# Fitting a helical minibinder to a surface-adhesin protein E-like domain

A lysine stands out at this site, a charged side chain on a stretch of β-sheet rich in isoleucine, leucine and phenylalanine. It belongs to the target, a surface-adhesin protein E-like domain-containing protein from Nitrospirota.

Target sequence: MHAEWVAVEKNNELAGIMTVYVDPDTIRRKGNLVTMWQLIDFMTMQGGRSPSRFSSTKIQKEFDCAEERLRLLAFTNFWGNMGTGEPSGAYVEGGNWVAVEPDSINQALWEVACNKQ

Starting minibinder, 76 residues: MKGLSDAEFLQRVYSKFSKGESEEEARSLTKEELKRAIRLVKKVVKKMGPDPASVFHREILEALEKVLKEKEEEEQ

Folding the sequences together gives this model.
Amino acid sequence: MHAEWVAVEKNNELAGIMTVYVDPDTIRRKGNLVTMWQLIDFMTMQGGRSPSRFSSTKIQKEFDCAEERLRLLAFTNFWGNMGTGEPSGAYVEGGNWVAVEPDSINQALWEVACNKQ
Amino acid sequence: MKGLSDAEFLQRVYSKFSKGESEEEARSLTKEELKRAIRLVKKVVKKMGPDPASVFHREILEALEKVLKEKEEEEQ
């Protein structure tokens, strides 16, 4: 099986800058906790200076479906678009829980992860 | 840059910053353009939340705000 990135879009404020995708096949559930991978693909290369430049990032998040909160577990930046090219490498050390913000990318992701369409 | 939609304007601002010289690129904007850019980039940062990918956008915002402050101080 290969990853199938599905675009997630709530409004046009981010049009022309980036697209957020989820991989539904990466959804893993344990009680009210769900982990899922997302990919952010940027129209322009990100980062200030080489070698930290990147065009996409894959992010693993954990969502709490009972309390509407999430935390970052890991991420990796990629030089190429759509997760291609050399990883430039970055990670999060089990981030703190944060509330799902209304009208945010994370709200859309939480709805996907928690099957609340 | 007058007459551009907010999306078109923001894309042009971001293309300037893709080369990694945020403060230098911010100085190429007029004061009016800086204020518009700050308003729009704040919306992007809010939409992304505390996502690690937001670091670049936060750096752009900081650079824009710093340069605007410099330009306002020069007028006093």

That lysine is K61, and the site also takes in a short target helix at E13–I17, a loop at M43–R49 and the region around I105. Every structure and outcome here reflects how a prediction sees the interface, and none was measured at the bench. Each candidate mutates the incumbent, meaning the best binder so far. The first incumbent is the starting design, which cannot be placed reliably on the target.

## 1. L10A + D51S + P52I

L10A + D51S + P52I is expected to hurt. It shortens a side chain in binder helix 1 and removes a charge and a proline from the loop before helix 4. Neither version docks convincingly, so there are no contacts to explain the result.

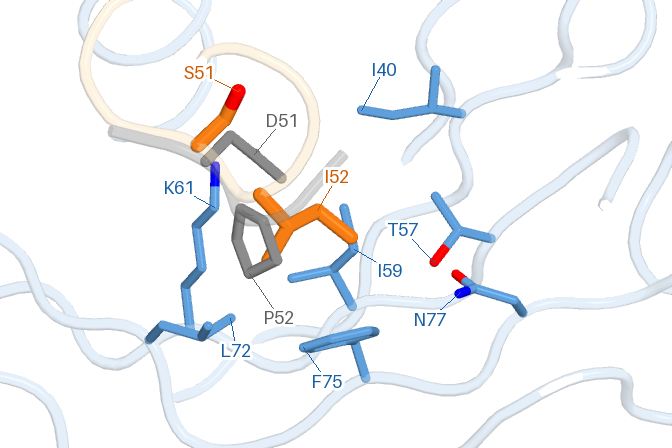
P52I and D51S are shown near target I40, K61, L72 and F75, with old side chains gray, new ones orange and target residues blue. These views use one predicted model apiece and draw its polar contacts as dashes; a bond that most other predictions lack is treated as absent in the text.

## 2. G20T + D51Y

With G20T + D51Y, computed binding goes down. Both mutations add bulk to binder loops, but the placement remains too uncertain to blame either. The starting design stays.

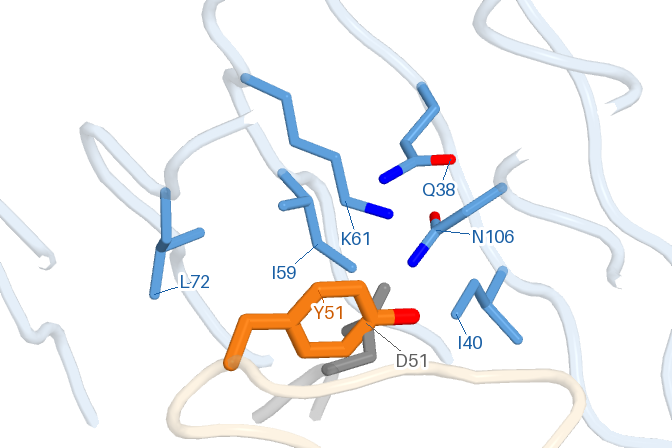
D51Y is shown with target I40, I59, K61 and L72.

## 3. A7K + Y14F

A7K + Y14F is expected to enhance affinity and becomes the incumbent. The binder now has a defined position, with helix 1 against the target's short helix: K7 rests on target A15, and F14 on target I17.

Lysine offers a longer packing surface than alanine, and a ring without its hydroxyl may suit the nonpolar isoleucine better. Either mutation, or both, could be responsible.

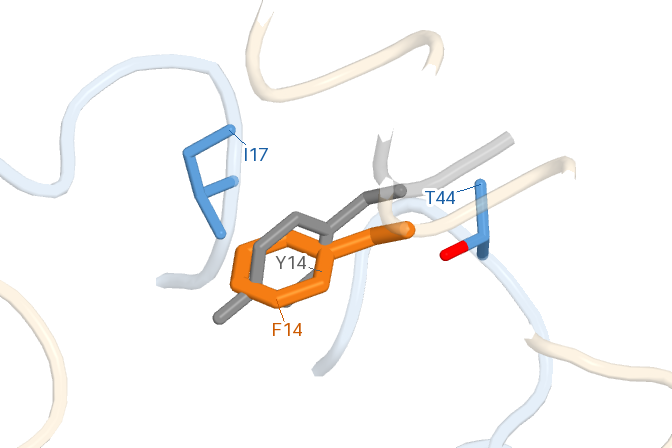
Y14F is shown beside target I17 and T44.

## 4. E21Q + K46I

E21Q + K46I leaves computed binding about level and is not kept. Binder E21 only grazes target R49, as K46 in helix 3 does target E101 and S104, and neither replacement holds a contact. New hydrogen bonds from binder F17 and S18 to the target's G48–R49 backbone may offset lost packing by binder Q11.

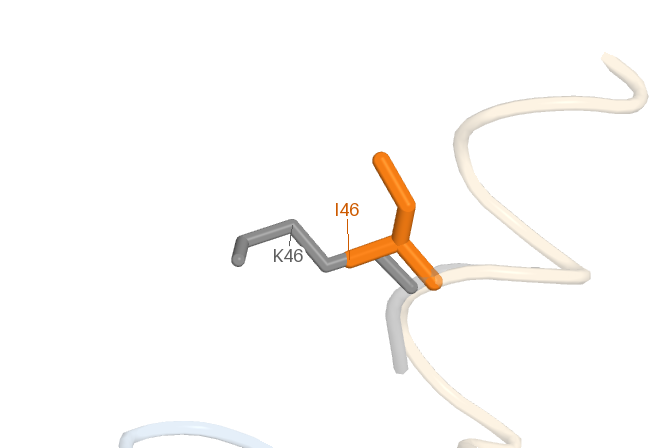
K46I is shown with no target residue near enough to draw.

## 5. K47R + D51S

K47R + D51S is expected to make little difference, so the incumbent stays. Binder K47, in helix 3, forms salt bridges with target E13 and D103 and a backbone hydrogen bond with I105. In a shifted pose, arginine instead bonds to the backbone of target V8 and K10 and lies against N12, L14 and M18.

Serine at 51 gives up the salt bridge to target K61. The gains and losses appear to cancel.

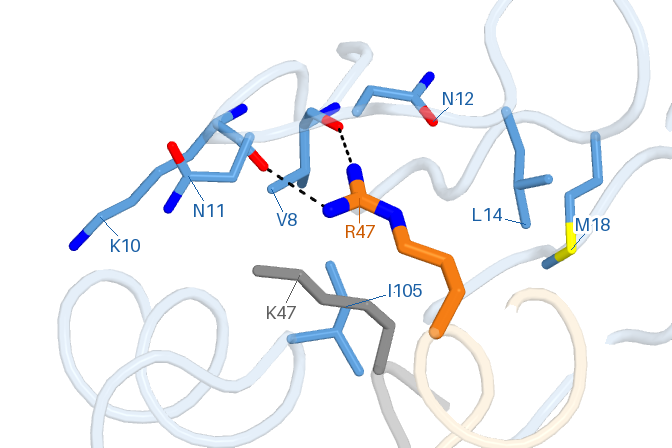
K47R is shown among target V8, K10, N12, L14 and M18.

## 6. D51S + H57D

D51S + H57D is expected to reduce affinity. The salt bridge to target K61 disappears again. In helix 4, H57 leans on target F42 and hydrogen-bonds to Q46, whereas aspartate only skims M18 and Q46. Losing two attachments with nothing substantial in return probably explains the drop.

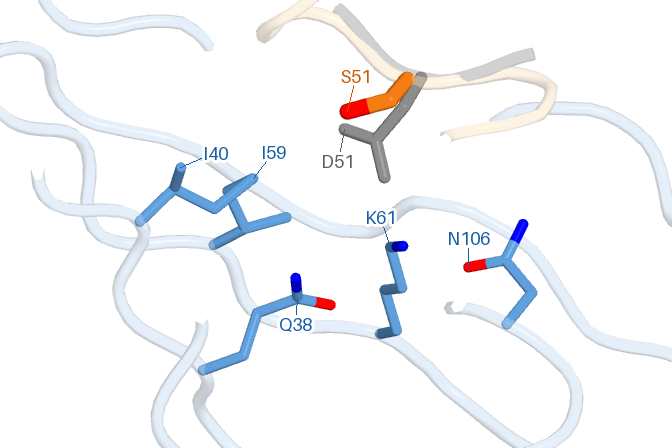
D51S is shown near target I40, I59 and K61.

## 7. F14L + S18R + G20A

For F14L + S18R + G20A, computed binding falls. Leucine scarcely reaches target I17, which the phenylalanine ring sits against. R18 adds a backbone hydrogen bond to target R53, while position 20 stays marginal. Weaker packing on I17 is a plausible cause, though this candidate does not isolate it.

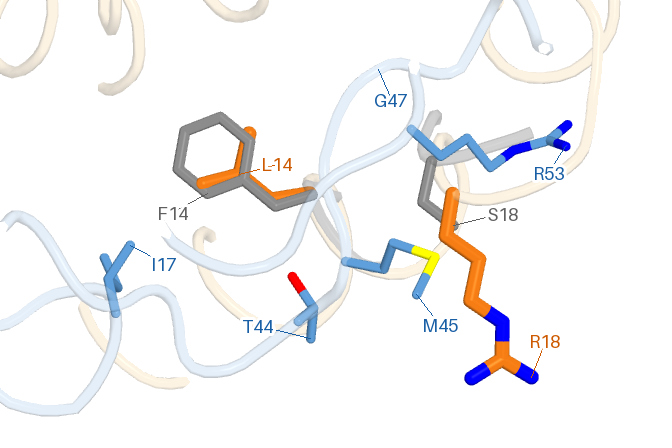
S18R and F14L are shown with target I17, T44 and R53.

## 8. S18L

S18L is expected to hurt. This helix 1 serine only brushes target M45, G48 and R53, yet with leucine the binder has no dependable placement. A larger, greasy side chain may fit poorly beside the target loop's polar backbone.

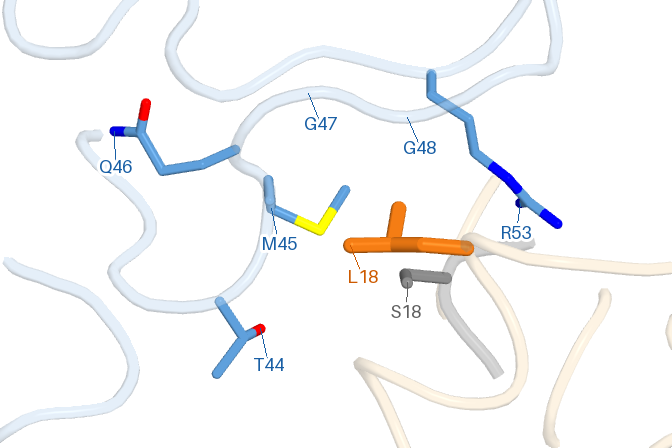
S18L is shown by target M45, G48 and R53.

## 9. P52G

P52G sends computed binding up sharply and is carried forward. The loop proline lies against target L72 and F75, while glycine makes only glancing contact with those residues and E93. The gains come elsewhere: binder K7 meets target G16, Q11 trades packing on target G16 and I17 for T44, and F14 forms a backbone hydrogen bond with target G47.

Proline restricts the backbone and glycine frees it, so the loop may now let the whole binder seat better, outweighing the local loss.

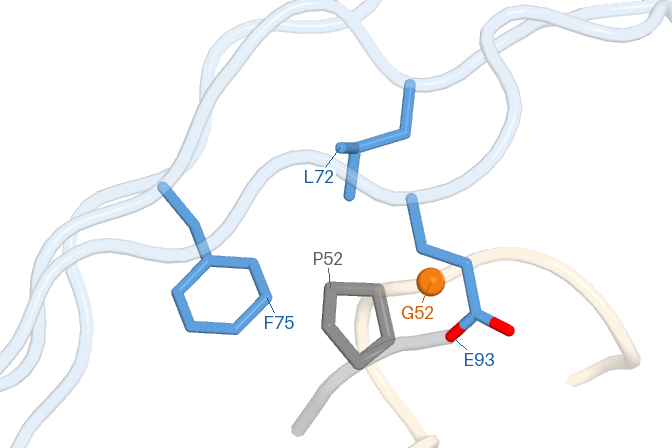
P52G is shown with target L72, F75 and E93.

## 10. F56Y

F56Y is expected to reduce affinity. The helix 4 ring keeps its contacts with target Q46, G47 and F54, and tyrosine adds a hydrogen bond to the G47 backbone. However, binder F14 leaves target I17 for the Q46–G48 loop, and binder V44 loses target L14. The new bond may not repay that lost hydrophobic packing.

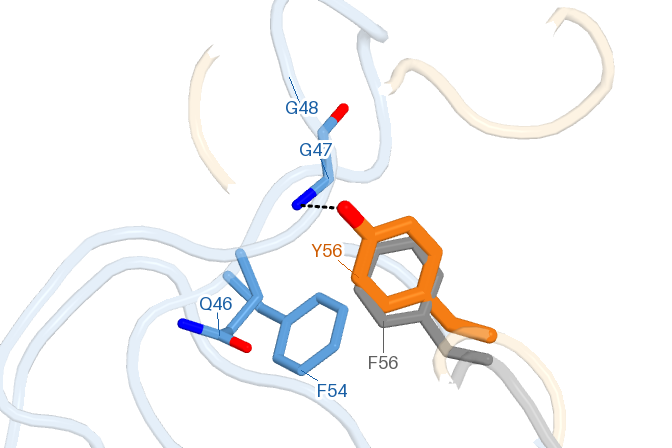
F56Y is shown against target Q46, G47, G48 and F54.

## 11. L10H + E21P + M48S

With L10H + E21P + M48S, computed binding drops steeply and no reliable pose remains. In the incumbent, L10 sits on target I17, E21 pairs with target R49, and M48 rests on target M18. Two hydrophobic side chains turn polar and a charge vanishes at once, so their separate costs are unknown.

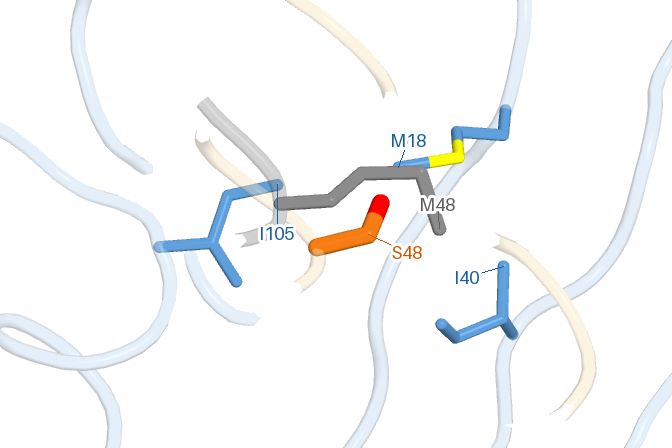
M48S is shown near target M18, I40 and I105.

## 12. K47H

K47H is expected to hurt. Histidine gives up lysine's salt bridge to target D103 and the backbone bond with I105, hydrogen-bonding instead to target N12 and the E13 backbone. Binder F14 also comes off target I17, and Q11 loses its bond to target G16. The new contacts apparently fall short of replacing the old.

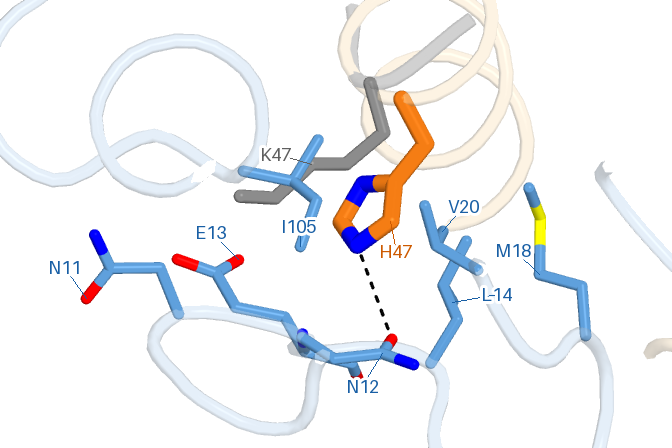
K47H is shown near target N12, E13, L14 and I105, with the old binder laid onto the new pose.

## 13. K47H + F56Y + H57R

K47H + F56Y + H57R is expected to help and becomes the incumbent. The binder shifts, putting H47 against target L14 and S104, with hydrogen bonds to the backbone of I105 and N106. Y56 lies along target Q46–G48 and bonds to the G48 backbone. R57 loses histidine's hold on target F42 and Q46, keeping only faint contact with M18 and F42.

Elsewhere, binder K43 gains a salt bridge to target E13 and M48 reaches target I40, while helix 1 loses backbone bonds to target G47 and G48. K47H and F56Y are each predicted to hurt alone, so the benefit depends on the combination. Perhaps releasing position 57 lets the other two settle differently.

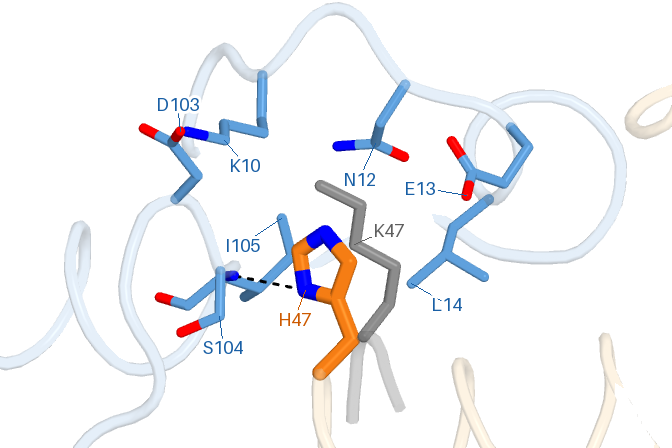
K47H is shown among target E13, L14, S104 and I105.

## 14. Y56Q

Y56Q is expected to reduce affinity greatly. Glutamine still touches target Q46 and bonds to the loop backbone, now at G47, but no longer covers G47 and G48. Binder F14 and A53 also lose target I17 and F42, respectively. Glycines leave backbone exposed for a flat ring to lie on, and a hydrogen bond seems a poor substitute.

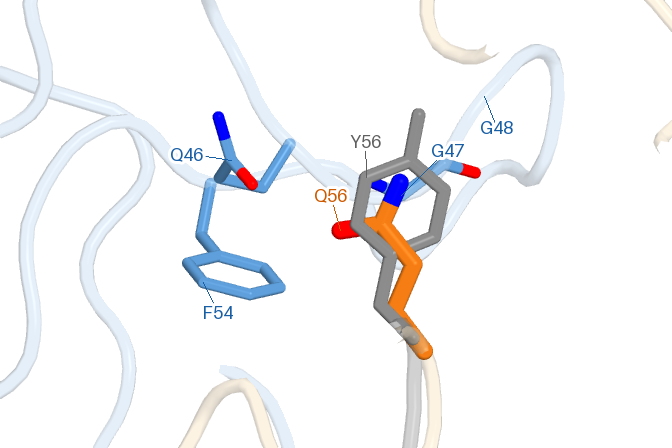
Y56Q is shown with target Q46, G47, G48 and F54.

## 15. V44Y + H47L

V44Y + H47L takes computed binding far down. Tyrosine keeps valine's contact with target L14 and adds M18. Leucine also touches L14, but its side chain cannot hydrogen-bond as histidine's does. The backbone bonds from binder M48 and G49 to target K61 and N106 vanish, suggesting that the end of helix 3 is unseated.

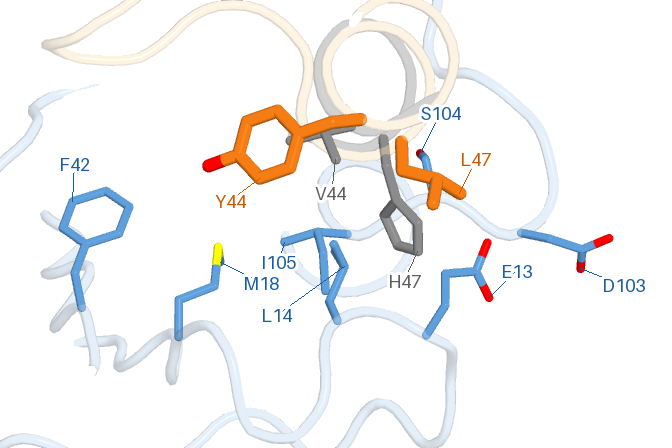
H47L and V44Y are shown near target L14, M18 and I105.

## 16. D51L

D51L is expected to hurt badly, and the binder loses its defined placement. In this incumbent, D51 lies against target I40 and I59, so leucine might look like a natural match. The contacts do not explain the loss. Aspartate may shape the binder loop or complement the positive charge of nearby target K61.

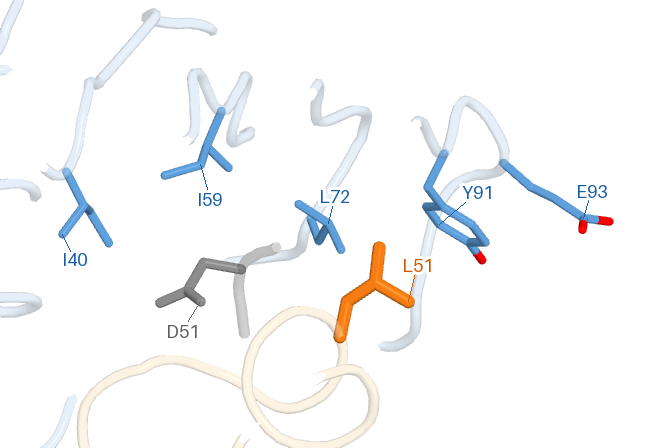
D51L is shown near target I40, I59 and L72, with the variant laid onto the earlier design's pose.

## 17. L10V + E21Q + D51M

With L10V + E21Q + D51M, computed binding falls heavily. V10 keeps target I17 and adds A15 and M43, but Q21 loses a faint contact with target R49, and M51 leaves target I40 and I59. The binder moves, breaking its K43 salt bridge to target E13 and its H47 bond to target N106. Given D51L, losing the aspartate is a reasonable suspect.

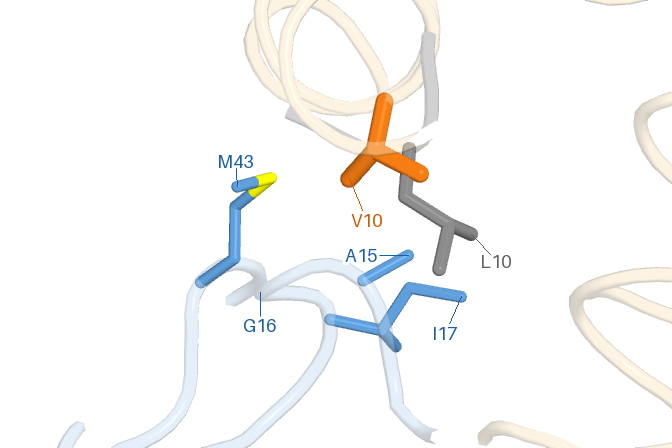
L10V is shown by target A15, I17 and M43, with the old binder laid onto the new pose.

## 18. H47L + R57L

H47L + R57L is expected to reduce affinity by a wide margin. L47 meets target E13 and L14, and L57 settles on target M18. The pose changes, restoring binder D51's salt bridge to target K61, but K43 loses target E13 and M48 loses target I40. Added hydrophobic contact again seems unable to replace the arrangement around H47.

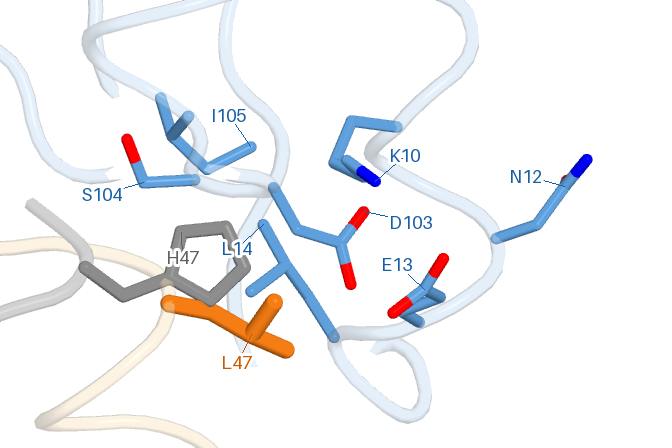
H47L is shown with target E13, L14, S104 and I105.

## 19. K19S + H47R + Y56F

For K19S + H47R + Y56F, computed binding goes down sharply. Serine loses only a slight contact with target R49. Arginine reaches target E9 for a salt bridge but abandons L14 and S104, and phenylalanine lacks the hydroxyl to bond with target G48. Binder M48 and G49 also lose their bonds to target K61 and N106, so the damage may be shared.

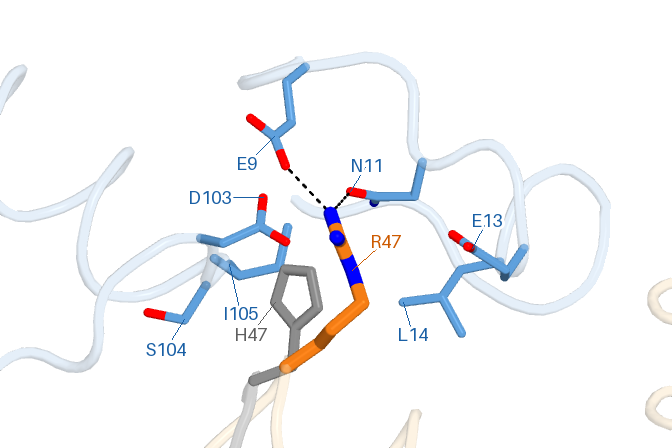
H47R is shown among target E9, L14, S104 and I105.

## The resulting design and what this target wants

The best design is candidate 13, which carries A7K + Y14F + K47H + P52G + F56Y + H57R. It has a confidently modelled interface and is predicted to bind far better than the start.

Final sequence: MKGLSDKEFLQRVFSKFSKGESEEEARSLTKEELKRAIRLVKKVVKHMGPDGASVYRREILEALEKVLKEKEEEEQ

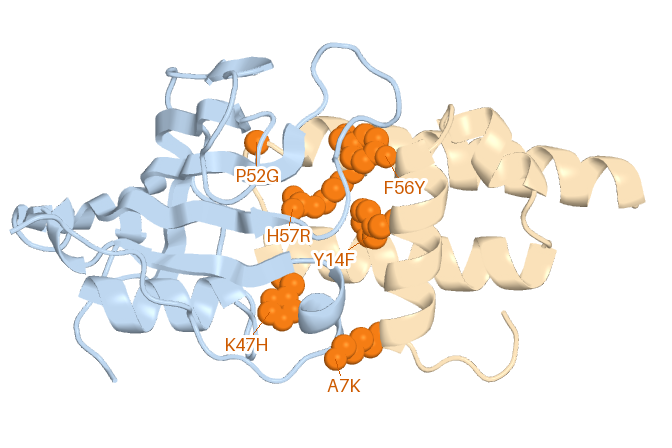
The whole final complex is shown with the target pale blue, the binder pale orange and side chains that differ from the start as orange spheres.

Against the target's short helix, the predictions favor nonpolar packing: binder L10 and F14 on target I17, and V44 on target L14. Binder Q11 bonds to the target's G16 backbone, while K7 and K43 offer long, positive side chains beside target E13.

In the center, they favor histidine at 47, together with Y56 and R57, to combine packing with hydrogen bonds at target I105 and N106. Binder M48 supplies a flexible hydrophobic side chain for target L14, M18, V20, I40 and I105. The loop that follows does best with aspartate at 51 and glycine at 52, presenting its backbone to target K61, N77 and N106. In helix 4, the small A53 meets target F42 and F54, and position 56 calls for an aromatic ring over target Q46–G48.

The predictions argue against leucine at 18, bulky nonpolar residues at 51, proline at 52 and loss of the ring at 56. Combinations that replace H47 also fare poorly, even when they add local contacts, so judge each mutation by how the rest of the binder sits afterward.